Side-chain changes in a nanobody against an Ancylobacter excisionase family protein

The site on this excisionase family DNA binding protein from Ancylobacter mixes greasy and charged side chains across helices and loops. A binder must shield the former from water without stranding the latter. All structures and binding outcomes described here are computed, not measured.

Target sequence: MRKSPDRIDTETLAYDVNDAMRVLSIGRNKLYDEITAGRLDARKVGRRTVIPRAAIEAWLSNLPRVASTAA

Starting nanobody sequence: QVQLQESGGGLVQPGGSLRLSCSASGSISSMVLLGWYRQALGKQRELVANIFRDGSTAYIDSVKGRFTISRDNAKNMVYLQMNSLKPEDTAVYFCNALRLLGGDDPEVYDYWGQGTQVTVSS

Folding the sequences together gives this model.
């Protein structure tokens, strides 16, 4: 039996819109812009919009990187 | 600018335990994602575990159930508790933090530590 080593075990943990905004510290308009553009994968569960944890990770991995900024 | 420093590595027998610590020179409470990566000799660096700002964790299959990632925002520390260690866990372990900047125009800043060696000898 062969397994796929090094896979992230990402059992479905999904965020609703408000929780995703809070975790990412981004506005509602930007969140929906990213969903509409297809850059952030979101799902409908009934009338609810949910965003899988893995979708947030992929979105973060695709964002532009910046040099260090002193706060 | 945030600097990360790992500690807690060492030599341990199979089945043993180690606790890795990552000290940050600045606040980690605003970091969207904190994680541990490892690099074995002759191999590419691989993700081990990460933790979101809200405490949600994820692990690669080979360490799930044995390793636990945690964070202490008050002390600006990230931890990796490593139990039931195996020779294949031998690697340099790196701490990583992601800060998300820019609100409506978001960009990511990556911070990396220099690594700490973990050796599990037979």
């Amino acid at each position: 039996m062969r397994k796929s080593p090094d896979r992230i075990d990402t059992e479905t943990l999904a965020y609703d819109v408000n929780d995703a905004m809070r975790v990412l510290s981004i506005g509602r308009n930007k969140l929906y812009d990213e969903i509409t553009a297809g850059r952030l994968d979101a799902r409908k569960v009934g009338r609810r919009t949910v965003i899988p944890r893995a979708a947030i990770e992929a979105w973060l991995s695709n964002l532009p990187r910046v040099a260090s900024t002193a706060a | 600018q945030v600097q990360l420093q790992e500690s807690g590595g060492g030599l341990v027998q199979p089945g043993g335990s180690l606790r890795l610590s990552c000290s940050a020179s600045g606040s980690i409470s605003s970091m969207v994602l904190l994680g541990w990566y490892r690099q074995a000799l002759g191999k590419q660096r691989e993700l081990v575990a990460n933790i979101f700002r809200d405490g949600s964790t994820a692990y690669i299959d080979s360490v799930k159930g044995r390793f636990t990632i945690s964070r202490d925002n008050a002390k600006n520390m990230v931890y990796l508790q490593m139990n039931s260690l195996k020779p294949e866990d031998t690697a340099v372990y790196f701490c990583n933090a992601l800060r998300l900047l820019g609100g409506d125009d978001p960009e990511v800043y990556d911070y990396w530590g220099q690594g700490t060696q973990v050796t599990v000898s037979s």

Numbering runs sequentially along each chain, not by an antibody scheme. Each mutant is built on and compared with the incumbent, the best design so far.

Changing asparagine 50 to isoleucine and aspartate 54 to asparagine, both in the binder's CDR2 loop, is predicted to weaken binding greatly. The original residues hydrogen-bond to target Arg53 and Tyr15, respectively. Isoleucine cannot form such a side-chain bond, and asparagine lacks aspartate's charge, but the mutant has no reliable placement and either change could be responsible.

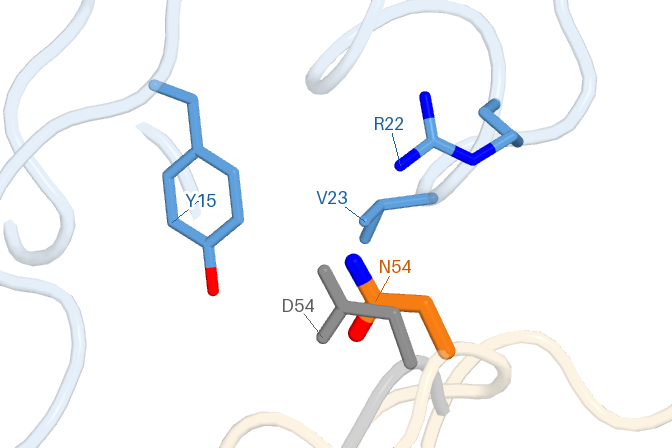
Aspartate 54 to asparagine near target Tyr15, Arg22 and Val23, with the old side chain gray, the new one orange and target residues blue. These views use one predicted model apiece and draw its polar contacts as dashes; only those that persist from model to model count as bonds in the text.

Proline 106 to tyrosine, in CDR3, is predicted to be neutral. Tyrosine keeps proline's contacts with target Lys30, Trp59 and Leu63 and also reaches Ile26, while binder Ser56 gains a hydrogen bond to target Tyr15. The patch apparently accepts a larger ring without rewarding it.

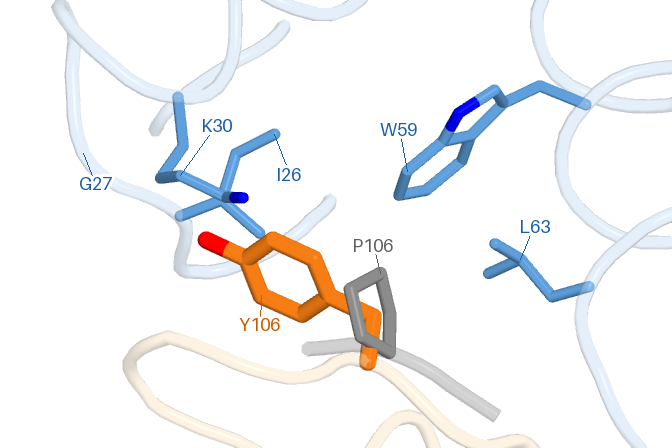
Proline 106 to tyrosine beside target Ile26, Lys30, Trp59 and Leu63.

A mutant combining phenylalanine 52 to alanine in CDR2 with tyrosine 111 to aspartate in CDR3 ranks lower. The phenylalanine lies against target Tyr15, Val23, Arg53, Ile56 and Glu57, whereas the tyrosine only grazes target Ser68. Lost nonpolar contact at 52 is a plausible cause, though the mutant's placement is uncertain and the changes are not separated.

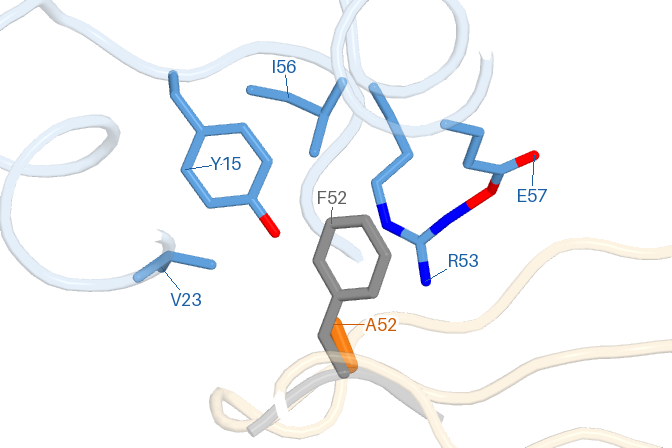
Phenylalanine 52 to alanine among target Tyr15, Val23, Arg53, Ile56 and Glu57.

Serine 56 to tyrosine, in CDR2, is predicted to be deleterious. Serine hydrogen-bonds to target Arg53 through both backbone and side chain. A bulky ring may disrupt that arrangement, although no dependable complex emerges to show it.

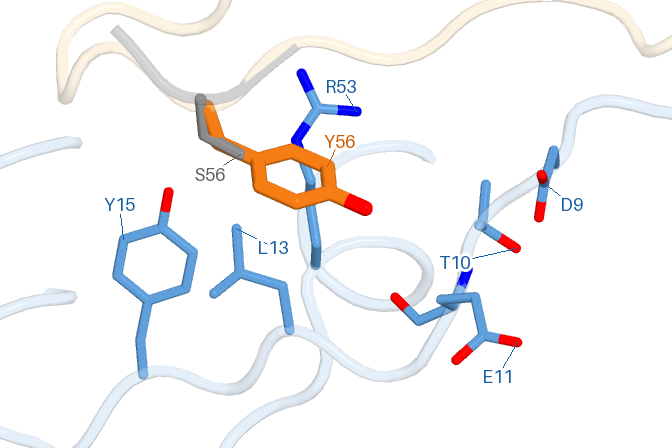
Serine 56 to tyrosine, laid onto the earlier design's pose, near target Glu11, Tyr15 and Arg53.

Phenylalanine 52 to leucine is predicted to strengthen binding, and this mutant becomes the incumbent. Leucine retains target Tyr15, Arg53 and Ile56 but gives up Val23 and Glu57. Binder Ser56 gains a hydrogen bond to target Tyr15, and binder Arg53 loses one to the target Arg22 backbone. A medium-sized hydrophobe may fit more comfortably, though the contacts alone do not explain the gain.

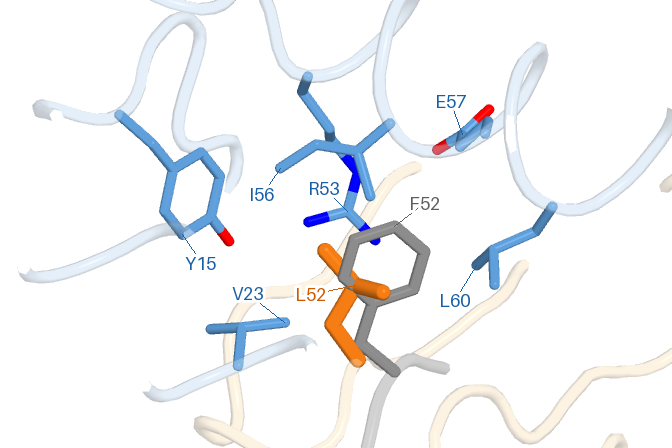
Phenylalanine 52 to leucine beside target Tyr15, Arg53 and Ile56.

With glycine 55 to serine in CDR2 and proline 106 to leucine, the design ranks higher, and both changes are carried forward. Position 55 makes no lasting target contact before or after. Leucine keeps target Lys30, Trp59 and Leu63 and adds Glu34, while binder Leu100 leaves target Leu60. Leucine may suit this patch better, but serine could also help by steadying its loop.

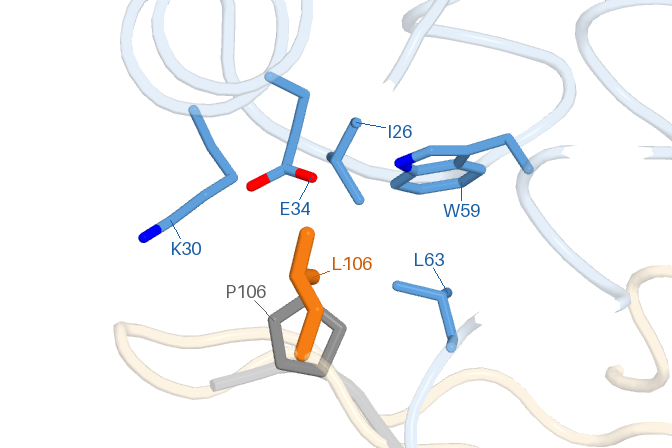
Proline 106 to leucine against target Lys30, Glu34, Trp59 and Leu63.

Glutamate 107 to arginine, in CDR3, leaves the ranking about the same. Contact moves from target Val66 to Pro64, and binder Leu101 takes up Val66, while binder Leu100 and Leu106 lose target Trp59 and Leu63, respectively. Neither residue at 107 forms a salt bridge, which may explain why charge reversal is tolerated.

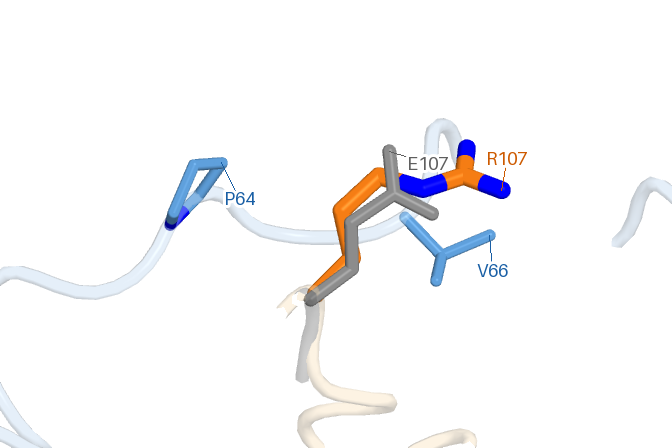
Glutamate 107 to arginine near target Pro64 and Val66.

Leucine 100 to isoleucine with glycine 103 to arginine, both in CDR3, is predicted to be neutral. Isoleucine only brushes target Leu24 and Trp59, which leucine contacts firmly. Arginine, replacing a glycine that scarcely meets the target, rests on target Ile26 and bonds backbone to backbone with Gly27. The binder shifts, and gains and losses seem to cancel.

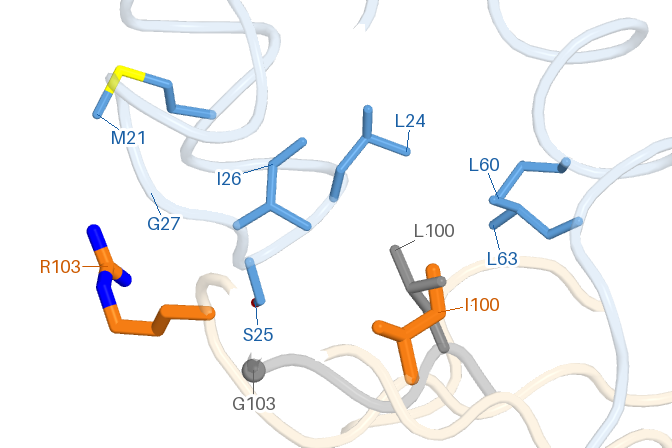
Leucine 100 to isoleucine and glycine 103 to arginine near target Leu24, Ile26 and Gly27.

Valine 108 to isoleucine with aspartate 110 to glutamate, both in CDR3, is expected to give a stronger binder, and the pair joins the incumbent. Position 108 still lies against target Leu63 and Arg65, with backbone hydrogen bonds to Pro64 and Val66. Position 110 keeps its salt bridge to target Arg65. Each side chain grows by a carbon and may fit better, but the largely unchanged contacts do not single out either.

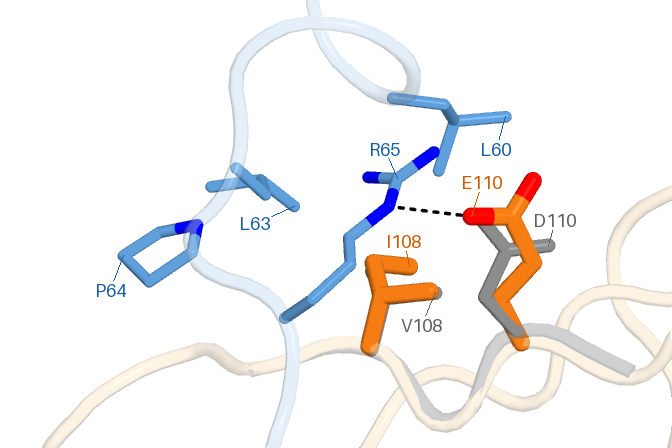
Valine 108 to isoleucine and aspartate 110 to glutamate beside target Leu63, Pro64 and Arg65.

Leucine 33 to glycine, in CDR1, is predicted to weaken binding. Contact with target Leu60 disappears, and binder Leu52 and Ala58 lose target Tyr15 and Arg53, respectively. The leucine probably both covers nonpolar surface and supports CDR2.

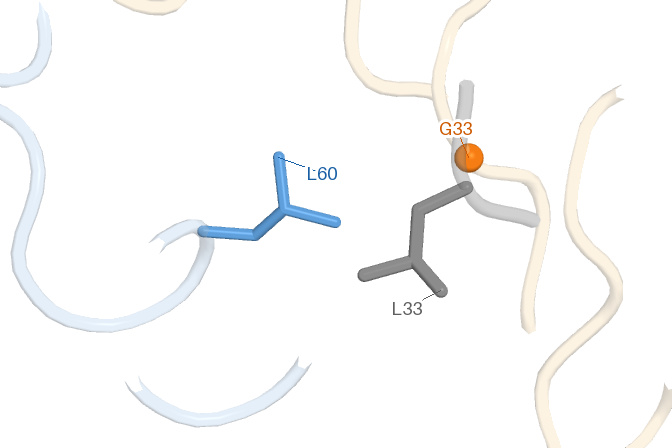
Leucine 33 to glycine opposite target Leu60.

Isoleucine 108 to phenylalanine ranks far lower. The backbone hydrogen bonds survive, but the ring contacts target Leu60 in place of Arg65, and binder Leu100 loses target Trp59. A space that accepts valine or isoleucine may be too tight for a ring.

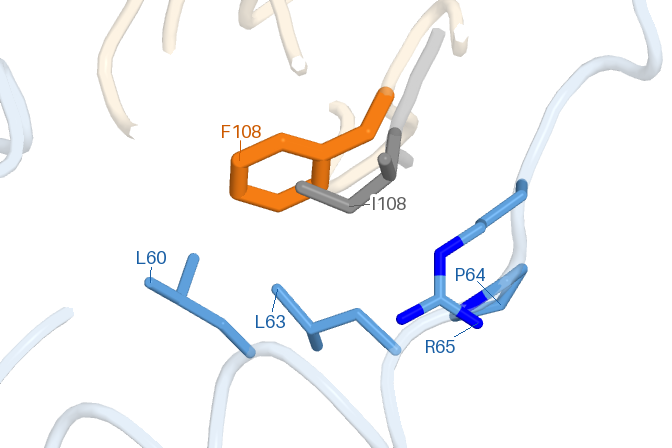
Isoleucine 108 to phenylalanine among target Leu60, Leu63 and Arg65.

Leucine 100 to phenylalanine with aspartate 104 to glutamine, also in CDR3, is predicted to be deleterious. Phenylalanine adds target Ile26, Leu60 and Leu63 to the existing Trp59 contact, while position 104 loses its backbone hydrogen bond to target Lys30. That loss or crowding by the ring may outweigh the broader contact.

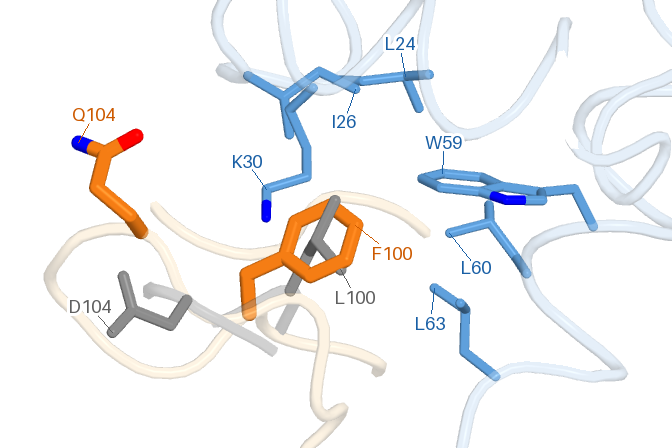
Leucine 100 to phenylalanine and aspartate 104 to glutamine near target Ile26, Lys30 and Trp59.

Serine 56 to glycine with leucine 106 to proline is expected to give a much weaker binder. Glycine keeps only the backbone hydrogen bond to target Arg53, and proline loses target Glu34. The binder shifts, drawing its Val32 and Leu33 off target Leu24 and Leu60, respectively. Both changes may loosen the fit, and their shares are unknown.

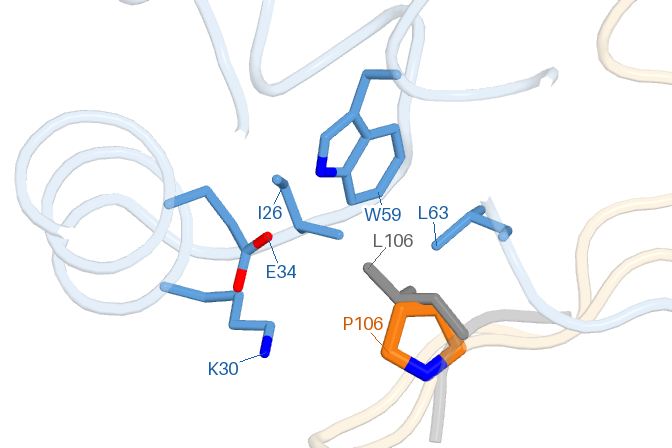
Leucine 106 to proline beside target Lys30, Glu34, Trp59 and Leu63.

Aspartate 54 to isoleucine ranks lower. Isoleucine contacts target Arg22 and Val23 but abandons the hydrogen bond to Tyr15. New bonds from binder Arg53 to the target backbone do not compensate, suggesting that a carboxylate suits the tyrosine's hydroxyl.

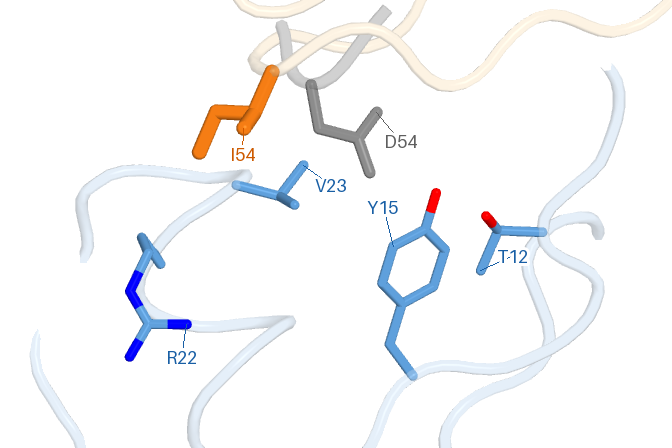
Aspartate 54 to isoleucine near target Tyr15, Arg22 and Val23.

Asparagine 50 to valine with glutamate 110 to aspartate is predicted to be strongly deleterious, and the mutant cannot be placed reliably. Valine cannot reproduce the hydrogen bond to target Arg53. Because aspartate 110 bridges to target Arg65 in earlier designs, position 50 is the likelier cause, though it is not isolated.

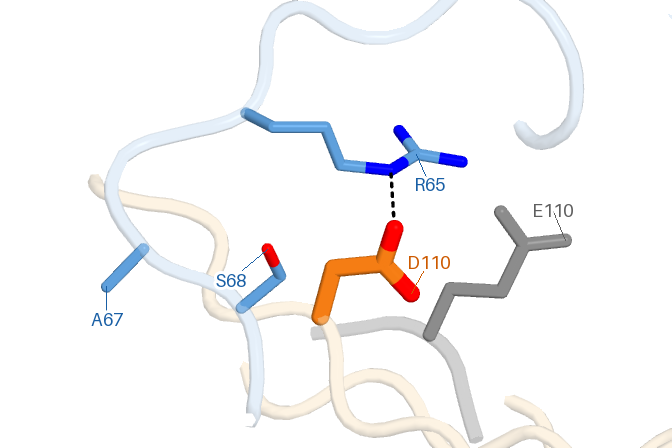
Glutamate 110 to aspartate near target Arg65.

Binder arginine 53 to serine, in CDR2, together with glutamate 110 to glutamine is predicted to weaken binding. Position 53 trades a hydrogen bond with target Ser25 for one with the Val23 backbone. Uncharged glutamine loses the salt bridge and hardly reaches target Arg65. Either loss could matter.

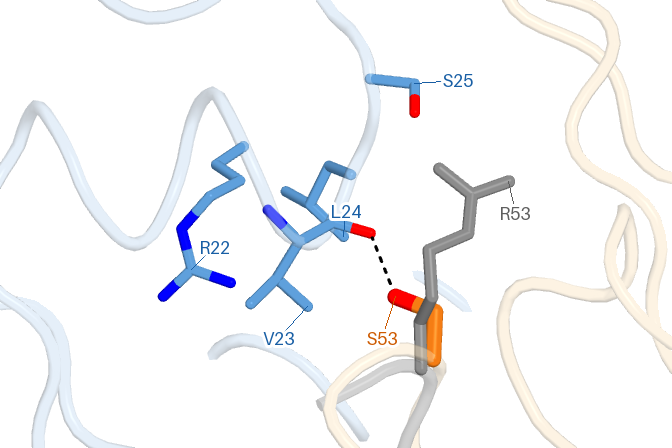
Binder arginine 53 to serine near target Val23 and Ser25.

The mutant with glutamate 107 to aspartate and glutamate 110 to tyrosine ranks far lower. Aspartate only skims target Val66, and the binder shifts. Tyrosine lies against target Arg65 and hydrogen-bonds to the Leu60 backbone, but forms no salt bridge. Since position 107 tolerates arginine, the change at 110 is the more probable cause.

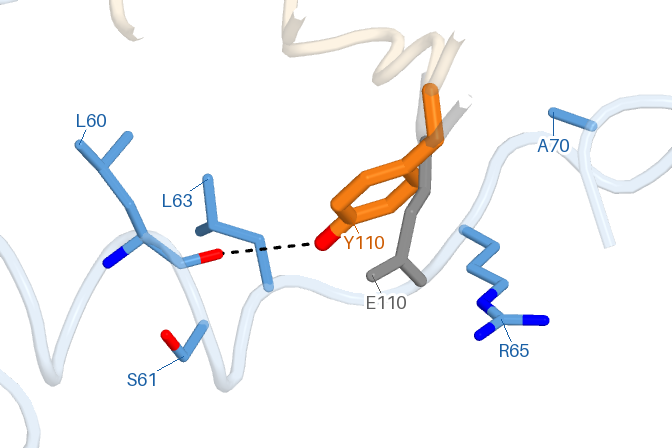
Glutamate 110 to tyrosine beside target Leu60 and Arg65.

Leucine 52 to lysine with glutamate 110 to glutamine is predicted to weaken binding sharply. No trustworthy complex results, but lysine would put a positive charge where leucine meets target Tyr15 and Arg53, and glutamine would again remove the charge pairing with target Arg65.

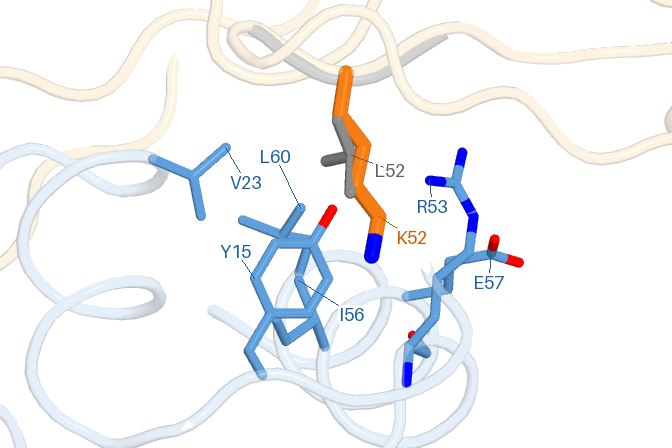
Leucine 52 to lysine, laid onto the earlier design's pose, near target Tyr15, Arg53 and Ile56.

The best design overall carries phenylalanine 52 to leucine, glycine 55 to serine, proline 106 to leucine, valine 108 to isoleucine and aspartate 110 to glutamate. It ranks far higher than the start, and its interface is modelled with confidence.

Final nanobody sequence: QVQLQESGGGLVQPGGSLRLSCSASGSISSMVLLGWYRQALGKQRELVANILRDSSTAYIDSVKGRFTISRDNAKNMVYLQMNSLKPEDTAVYFCNALRLLGGDDLEIYEYWGQGTQVTVSS

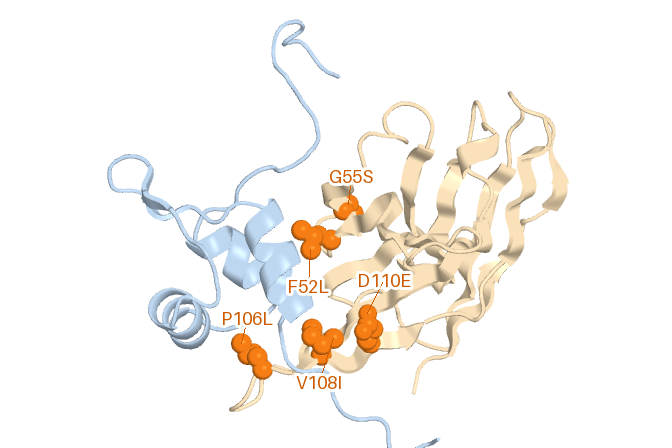
The final complex, with the target pale blue, the binder pale orange and side chains that differ from the start as orange spheres.

Against this target, the predictions favor aliphatic contacts bordered by specific polar partners. In CDR1 and CDR2, binder Leu33 covers target Leu60, and Leu52 meets target Tyr15 and Arg53. Binder Asn50 and Ser56 hydrogen-bond to target Arg53, and binder Asp54 to target Tyr15. In CDR3, binder Leu100 and Leu106 cover target Trp59, binder Ile108 lies on target Leu63 while pairing with the target backbone, and binder Glu110 bridges to target Arg65. Position 107 is more permissive.

The predictions disfavor an aromatic ring at binder position 56 or 108, glycine at 33 and isoleucine at 54. On evidence from paired changes only, they also disfavor a hydrophobe at 50, alanine or lysine at 52, and loss of the negative charge at 110. Broader contact alone does not ensure stronger predicted binding.